Q: How does a nanobody grip a surface where aromatic rings lie among charged side chains and exposed backbone, so that covering carbon also means finding partners for polar groups? The target is a Uma2 family endonuclease from Bacillaceae, possibly one domain of it.

Target sequence: MNPESSKLYTYADYVQWDGRWELIDGKAYNMSPSPTWEHQFAVMELSFAFRSHFQNKNCYVAIAPFDVRLSESDDYTYAKHVVQPDISVICNRNNLTPNGCLDAPTLIVEVLSPSTALKVYLII

Starting nanobody: QVQLQESGGGLVQAGGSLRLSCAVSGSTSNVRIFDWYRQAPGKQRELVASLYRDDDEQYADSVKGRFTITRDNAKNTVYLQMNSLKPEDTAVYYCHAYSGDGSGPKSADTYWGQGTQVTVSS

Here is the predicted structure of the unmutated complex.
């Protein structure tokens, strides 16, 4: 029996699941266990720096858990990409909903393992 | 098991308004998304509006600013308020729902109503 990894999911499926997940190209990935204190500290320090920098620039700074929906069409209920960046900066407020961000944020930051906790991963 | 029954369709002149209702019954505690779809004769069924958690609304571009989806949890009813109706809005309108039991990853269960006709005359 093949695992459900061959099944493609959308945000409409994702919101029915307990636990923490991401969707990449319709495939579900279970998120890592709770972060270390070092990861939490790095996220807090970086988020403070970003909030301070952006506070007068009409941008919103969010920290995980925070859903970012990416879709090839404007049908975000059926988005095949749902990610939870550690930090997101959103300067287009029209992309904000009560349940996260539609489309790519202005900037995202991923804080990696404890040995690389200060590395900043930028994909925007 | 979820049952959906639409009502409120009818004939209306262009520029008019209608409110569609979708009565929701059965095992409703795990229904987190409601949609309205429509299908005009000879066309494919299209998504019109989606509502997630009573506050995350998405609309097709063709209806943005004219249509509003809402939910009344006390009445177990989902509404589609349609204002500034155009002849192009003439279609059968369907209520649609997604549910799950929290387990996953798996596809949500989906449910359809039987539809209600909306006819907009010029």

A: With each chain numbered sequentially, not by an antibody scheme, CDR1 meets the target helix around V15, CDR2 reaches target T77 and N99, and CDR3 extends toward target W21. Every structure and binding effect here comes from computation, not experiment. Each mutant is built on the reference, the best design so far.

Q: What do you predict for target engagement with N30->D and G100->L?

A: Probably far weaker engagement. Binder N30 only grazes target Q16, while binder G100 hydrogen-bonds to it through the backbone. The mutant cannot be placed reliably, and neither replacement can be blamed alone.

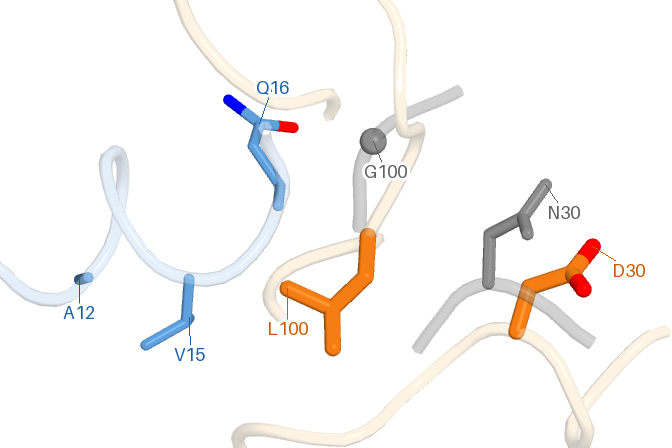
N30->D and G100->L near target A12, V15 and Q16, with old side chains gray, new ones orange and target residues blue. In every panel, a dashed line is a polar contact in that particular model; the text goes by what most predictions agree on, which may be fewer bonds.

Q: Does S107->R push affinity up or down?

A: Up, by prediction, and this becomes the reference. The serine hardly reaches the target, whereas arginine lies against target K7, hydrogen-bonds to the L8 backbone and forms a salt bridge with D13. Its reach may help, though binder Y52 also gains hydrogen bonds to target T77.

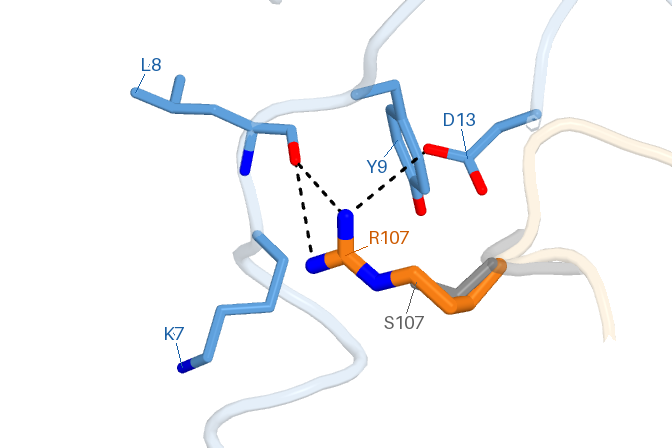
S107->R beside target K7, L8, Y9 and D13.

Q: How would you characterise the impact of I33->T on the bound state?

A: It is predicted to be greatly destabilised. Binder I33 rests against target A12 and V15, and with threonine no convincing complex emerges. This nonpolar patch probably suits the larger, oilier side chain.

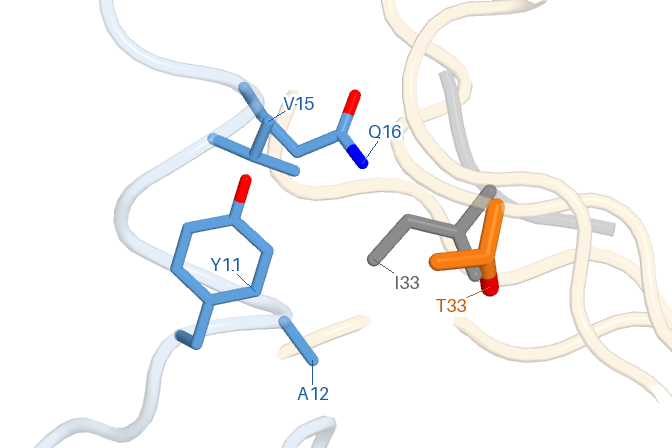
I33->T overlaid on the reference pose, near target A12 and V15.

Q: Predict the consequence of D56->E with Y98->Q for engagement.

A: Probably much weaker engagement. Binder D56 pairs with target R69 and hydrogen-bonds to T97 and N99, while binder Y98 touches target A12 and T77 and bonds to Y78. The mutant has no dependable placement, so the two effects cannot be separated.

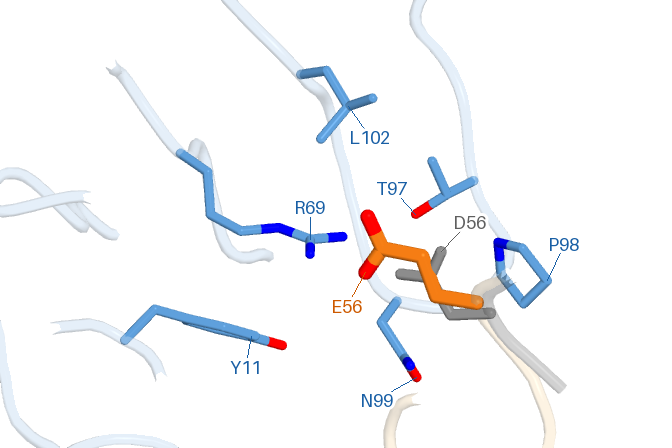
D56->E overlaid on the reference pose, near target R69, T97 and N99.

Q: Which way do Y52->I and P105->L move affinity?

A: Far down, the model suggests. Binder Y52 contacts target Y11 and T77, and binder P105 nestles among target Y9, W17, W21 and A28. Two separate patches change at once, and the binding geometry becomes uncertain.

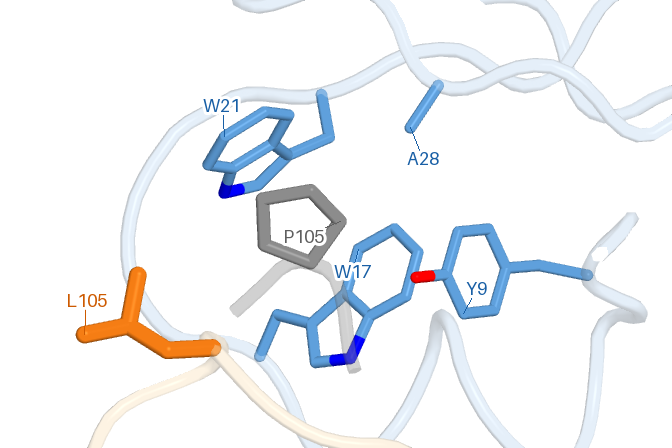
P105->L overlaid on the reference pose, among target Y9, W17, W21 and A28.

Q: What happens to the bound state with I33->Q and D56->Q?

A: It is computed to be severely destabilised, with no trustworthy arrangement. One replacement brings a polar amide to target A12 and V15, and the other removes the charge facing target R69. Either could be costly.

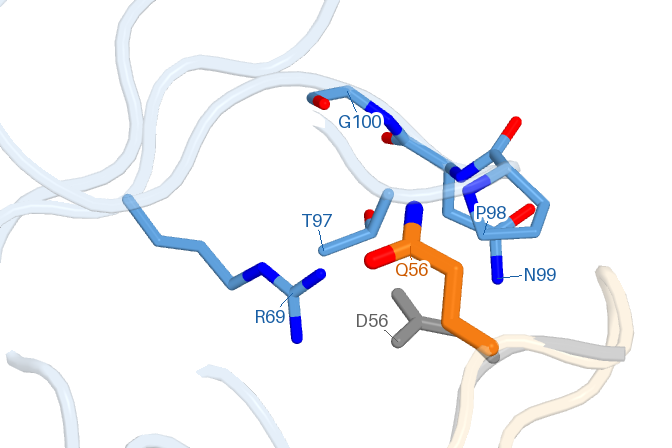
D56->Q overlaid on the reference pose, near target R69, T97 and N99.

Q: What is your forecast for engagement with D55->V and D56->E?

A: Probably stronger engagement, and both enter the reference. Valine keeps the contact with target P98, while glutamate keeps the salt bridge to target R69 and the hydrogen bonds to T97 and N99. A nonpolar neighbour plausibly suits proline, but neither replacement is isolated. The gain comes despite binder R107 losing its salt bridge.

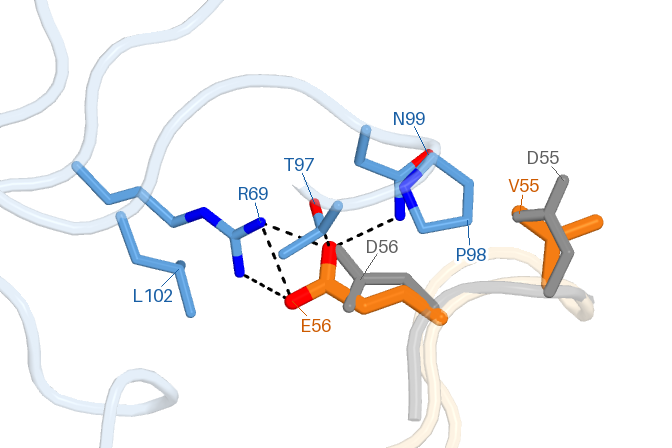
D55->V and D56->E beside target R69, T97, P98 and N99.

Q: I'd welcome your opinion on whether Y98->Q alone raises or lowers affinity.

A: It sharply lowers predicted affinity. Glutamine preserves the hydrogen bonds to target Q16 and Y78 but gives up tyrosine's contacts with A12 and T77. Binder Y52 and R53 also lose contacts with target N99. In these surroundings, the smaller side chain may leave the interface poorly fitted.

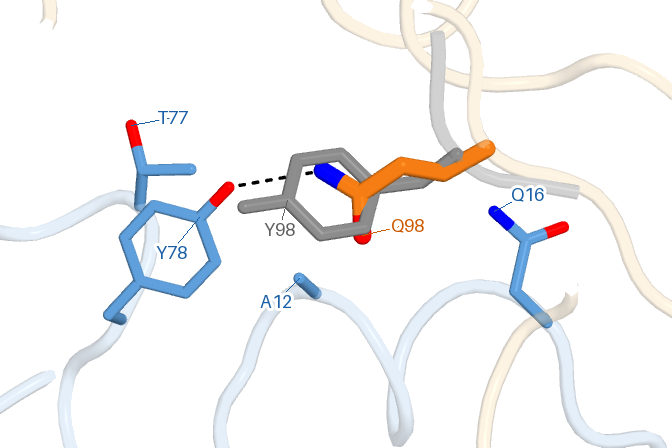
Y98->Q near target A12, Q16, T77 and Y78.

Q: How do Y52->I and R107->S affect the bound state?

A: It is essentially unaltered in the model, so the reference stays. Isoleucine still meets target Y11 but loses tyrosine's hydrogen bonds to T77. Serine bonds to target K7, where arginine bonds to L8. New contacts from binder I33 and Y37 to target T77 and Y78 may offset the losses.

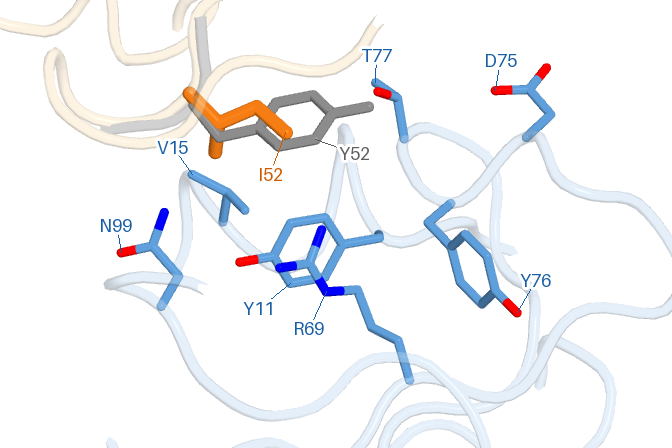
Y52->I near target Y11, T77 and N99.

Q: Predict engagement when Y52->I accompanies Y98->Q.

A: Probably stronger, and this pair joins the reference. Binder I52 lies against target Y11 and T77, without tyrosine's hydrogen bonds. Binder Q98 both touches and bonds to target Y78, which also gains binder Y37 and L47 as partners, and binder S50 bonds to target T77. Since Q98 fares badly with Y52 present, the smaller isoleucine seems to let this face settle differently against the target loop.

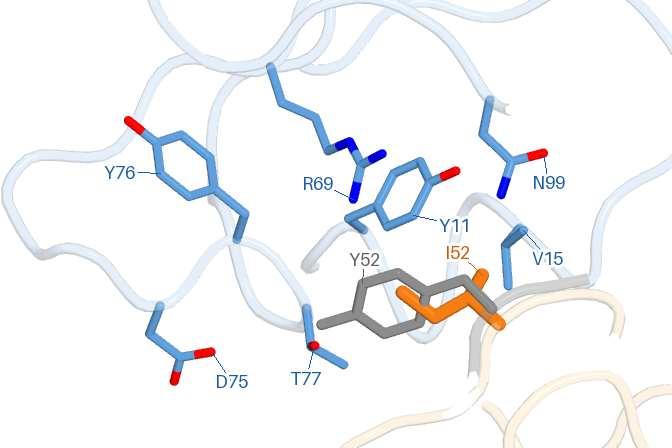
Y52->I with target Y11, V15, T77 and N99.

Q: Is affinity pushed up or down by P105->L alone?

A: Steeply down, as predicted, with no well-defined complex. Binder P105 fits against target Y9, W17 and W21, and its backbone bonds to Y9. Leucine is nonpolar too, so proline's compact ring and restricted backbone are probably what matter.

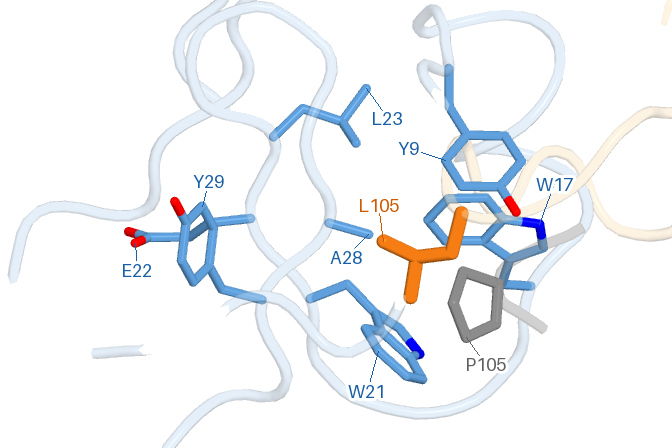
P105->L overlaid on the reference pose, beside target Y9, W17 and W21.

Q: How would you describe the bound state after Q58->L and G100->N?

A: Destabilised, according to the model. Leucine makes fuller contact with target Y76 and T77 than glutamine does. Asparagine touches target Q16, but the backbone hydrogen bonds to Q16 from binder positions 100 and 102 disappear. That loss may outweigh the added packing.

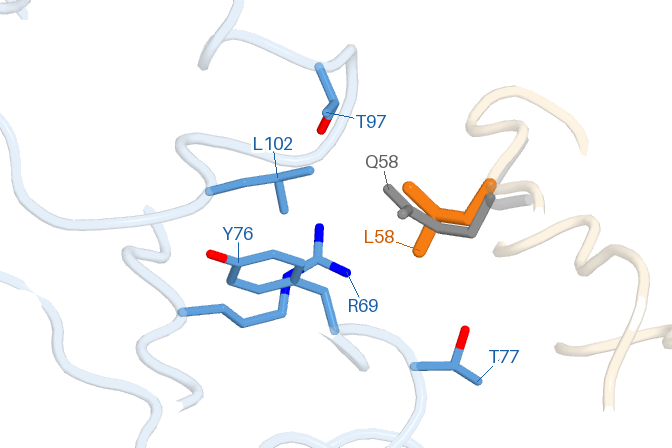
Q58->L near target Y76, T77, T97 and L102.

Q: What consequence do you expect from S50->K with I52->Y?

A: Probably far weaker engagement. Lysine loses serine's hydrogen bond to target T77, and although tyrosine regains its own bonds there, binder Y37 and L47 let go of target Y78. The mutant recreates the unfavourable pairing of binder Y52 and Q98, so lysine need not be the cause.

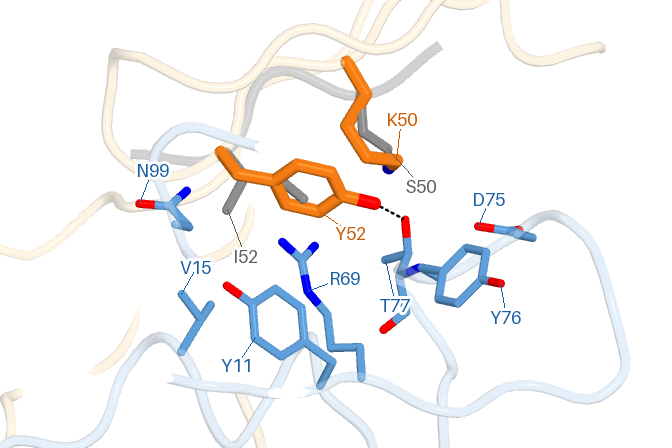
S50->K and I52->Y near target Y11, D75, T77 and N99.

Q: In which direction does G104->M take affinity?

A: Down, by prediction. Glycine skims target W17 and W21, and methionine merely brushes W17, so its bulk buys little. The contacts do not clearly explain the drop, though the loop may need glycine's backbone freedom.

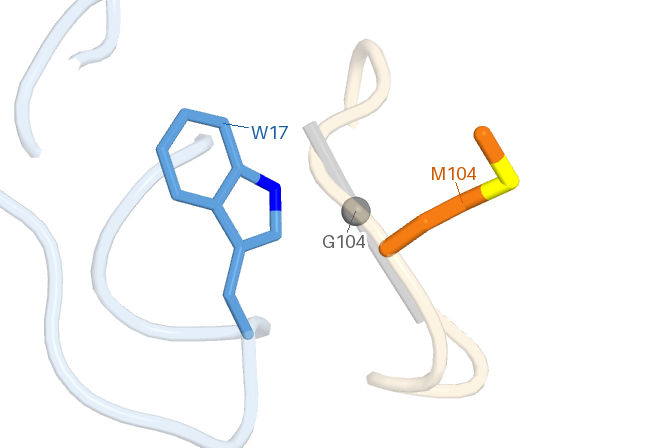
G104->M beside target W17.

Q: What is the impact of R32->H on the bound state?

A: A large predicted destabilisation, leaving the binder's position unresolved. Binder R32 lies along target V15 and Q16, bonds to the V15 backbone and forms a salt bridge with D18. Histidine, shorter and mostly neutral, probably cannot do all three.

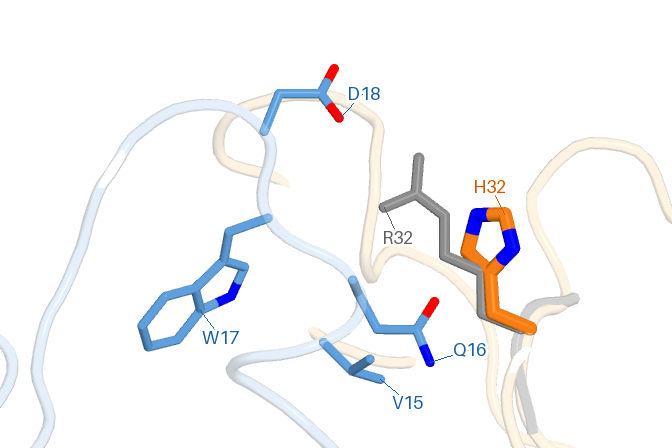
R32->H overlaid on the reference pose, near target V15, Q16 and D18.

Q: Predict what S50->R does to target engagement.

A: Probably little change, so serine stays. Arginine likewise touches and hydrogen-bonds to target T77. Binder Q58 gains a bond there while binder Y37 and L47 lose target Y78, which may amount to an even trade.

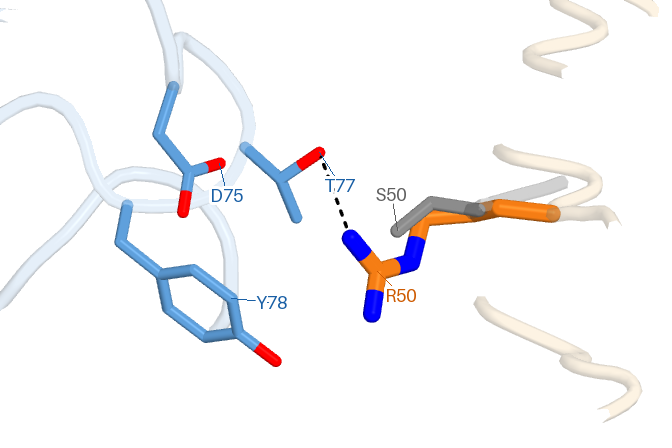
S50->R near target D75, T77 and Y78.

Q: Does Q98->L send affinity up or down?

A: Neither direction, it seems from the model, and glutamine stays. Leucine keeps the backbone bond to target Q16 but loses the contacts with Y78. Binder D35 picks up a hydrogen bond to that tyrosine, perhaps compensating.

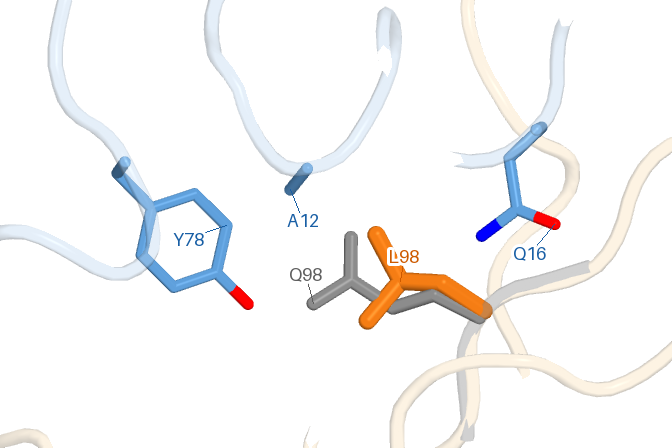
Q98->L near target A12, Q16 and Y78.

Q: How does the bound state respond to S99->D and A108->D?

A: It is expected to be destabilised. Binder position 99 stays marginal, but position 108 loses its backbone bond to target D13 and most of its contact with Q16. Binder G100 and Q98 lose bonds to target Q16 and Y78 respectively. Added negative charge near target D13 may shift the loop, though neither replacement is tested alone.

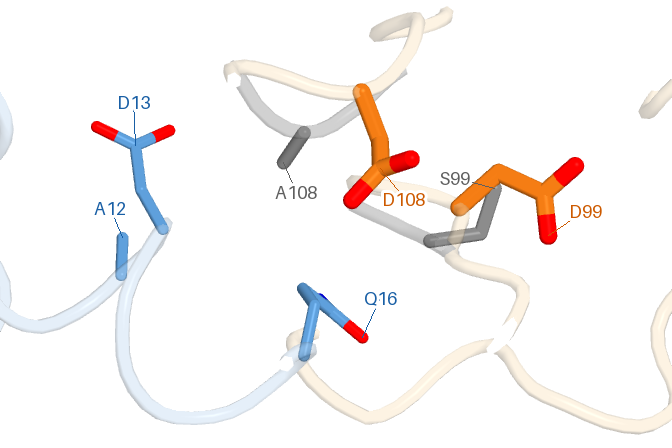
S99->D and A108->D near target A12, D13 and Q16.

Q: Which design comes out best overall?

A: The one carrying Y52->I, D55->V, D56->E, Y98->Q and S107->R. Its interface is confidently modelled, and its predicted binding is far better than the starting nanobody's.

Its sequence: QVQLQESGGGLVQAGGSLRLSCAVSGSTSNVRIFDWYRQAPGKQRELVASLIRDVEEQYADSVKGRFTITRDNAKNTVYLQMNSLKPEDTAVYYCHAQSGDGSGPKRADTYWGQGTQVTVSS

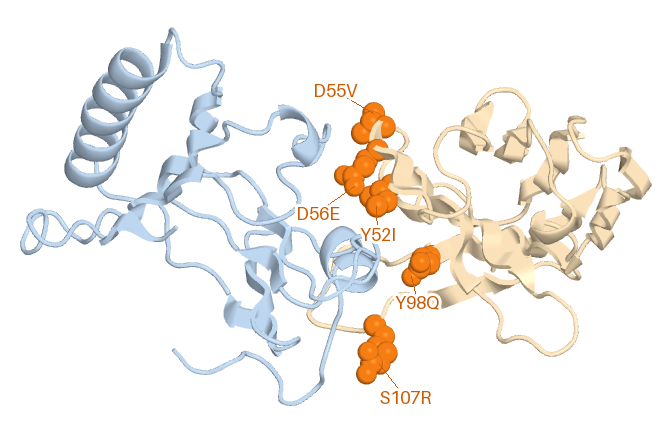
The whole final complex, with the target pale blue, the binder pale orange and side chains differing from the start as orange spheres.

Q: What does this target want from a binder?

A: At the target helix, the predictions favor nonpolar binder I33 against A12 and V15, and long, positive binder R32 reaching toward target D18. They favor binder P105 in the target's aromatic cluster, with glycines at binder 100 and 104 in a CDR3 that bonds largely through its backbone. Binder R107 helps when introduced, but may be dispensable.

In CDR2, they favor an acid at 56 facing target R69, with binder V55 beside target P98. Binder positions 52 and 98 are best chosen together: isoleucine with glutamine or leucine suits the surface around target T77 and Y78, whereas Y52 with Q98 does not.

They argue against polar replacements at binder 33, histidine at 32, leucine at 105, bulk at those glycines, and paired acids at 99 and 108.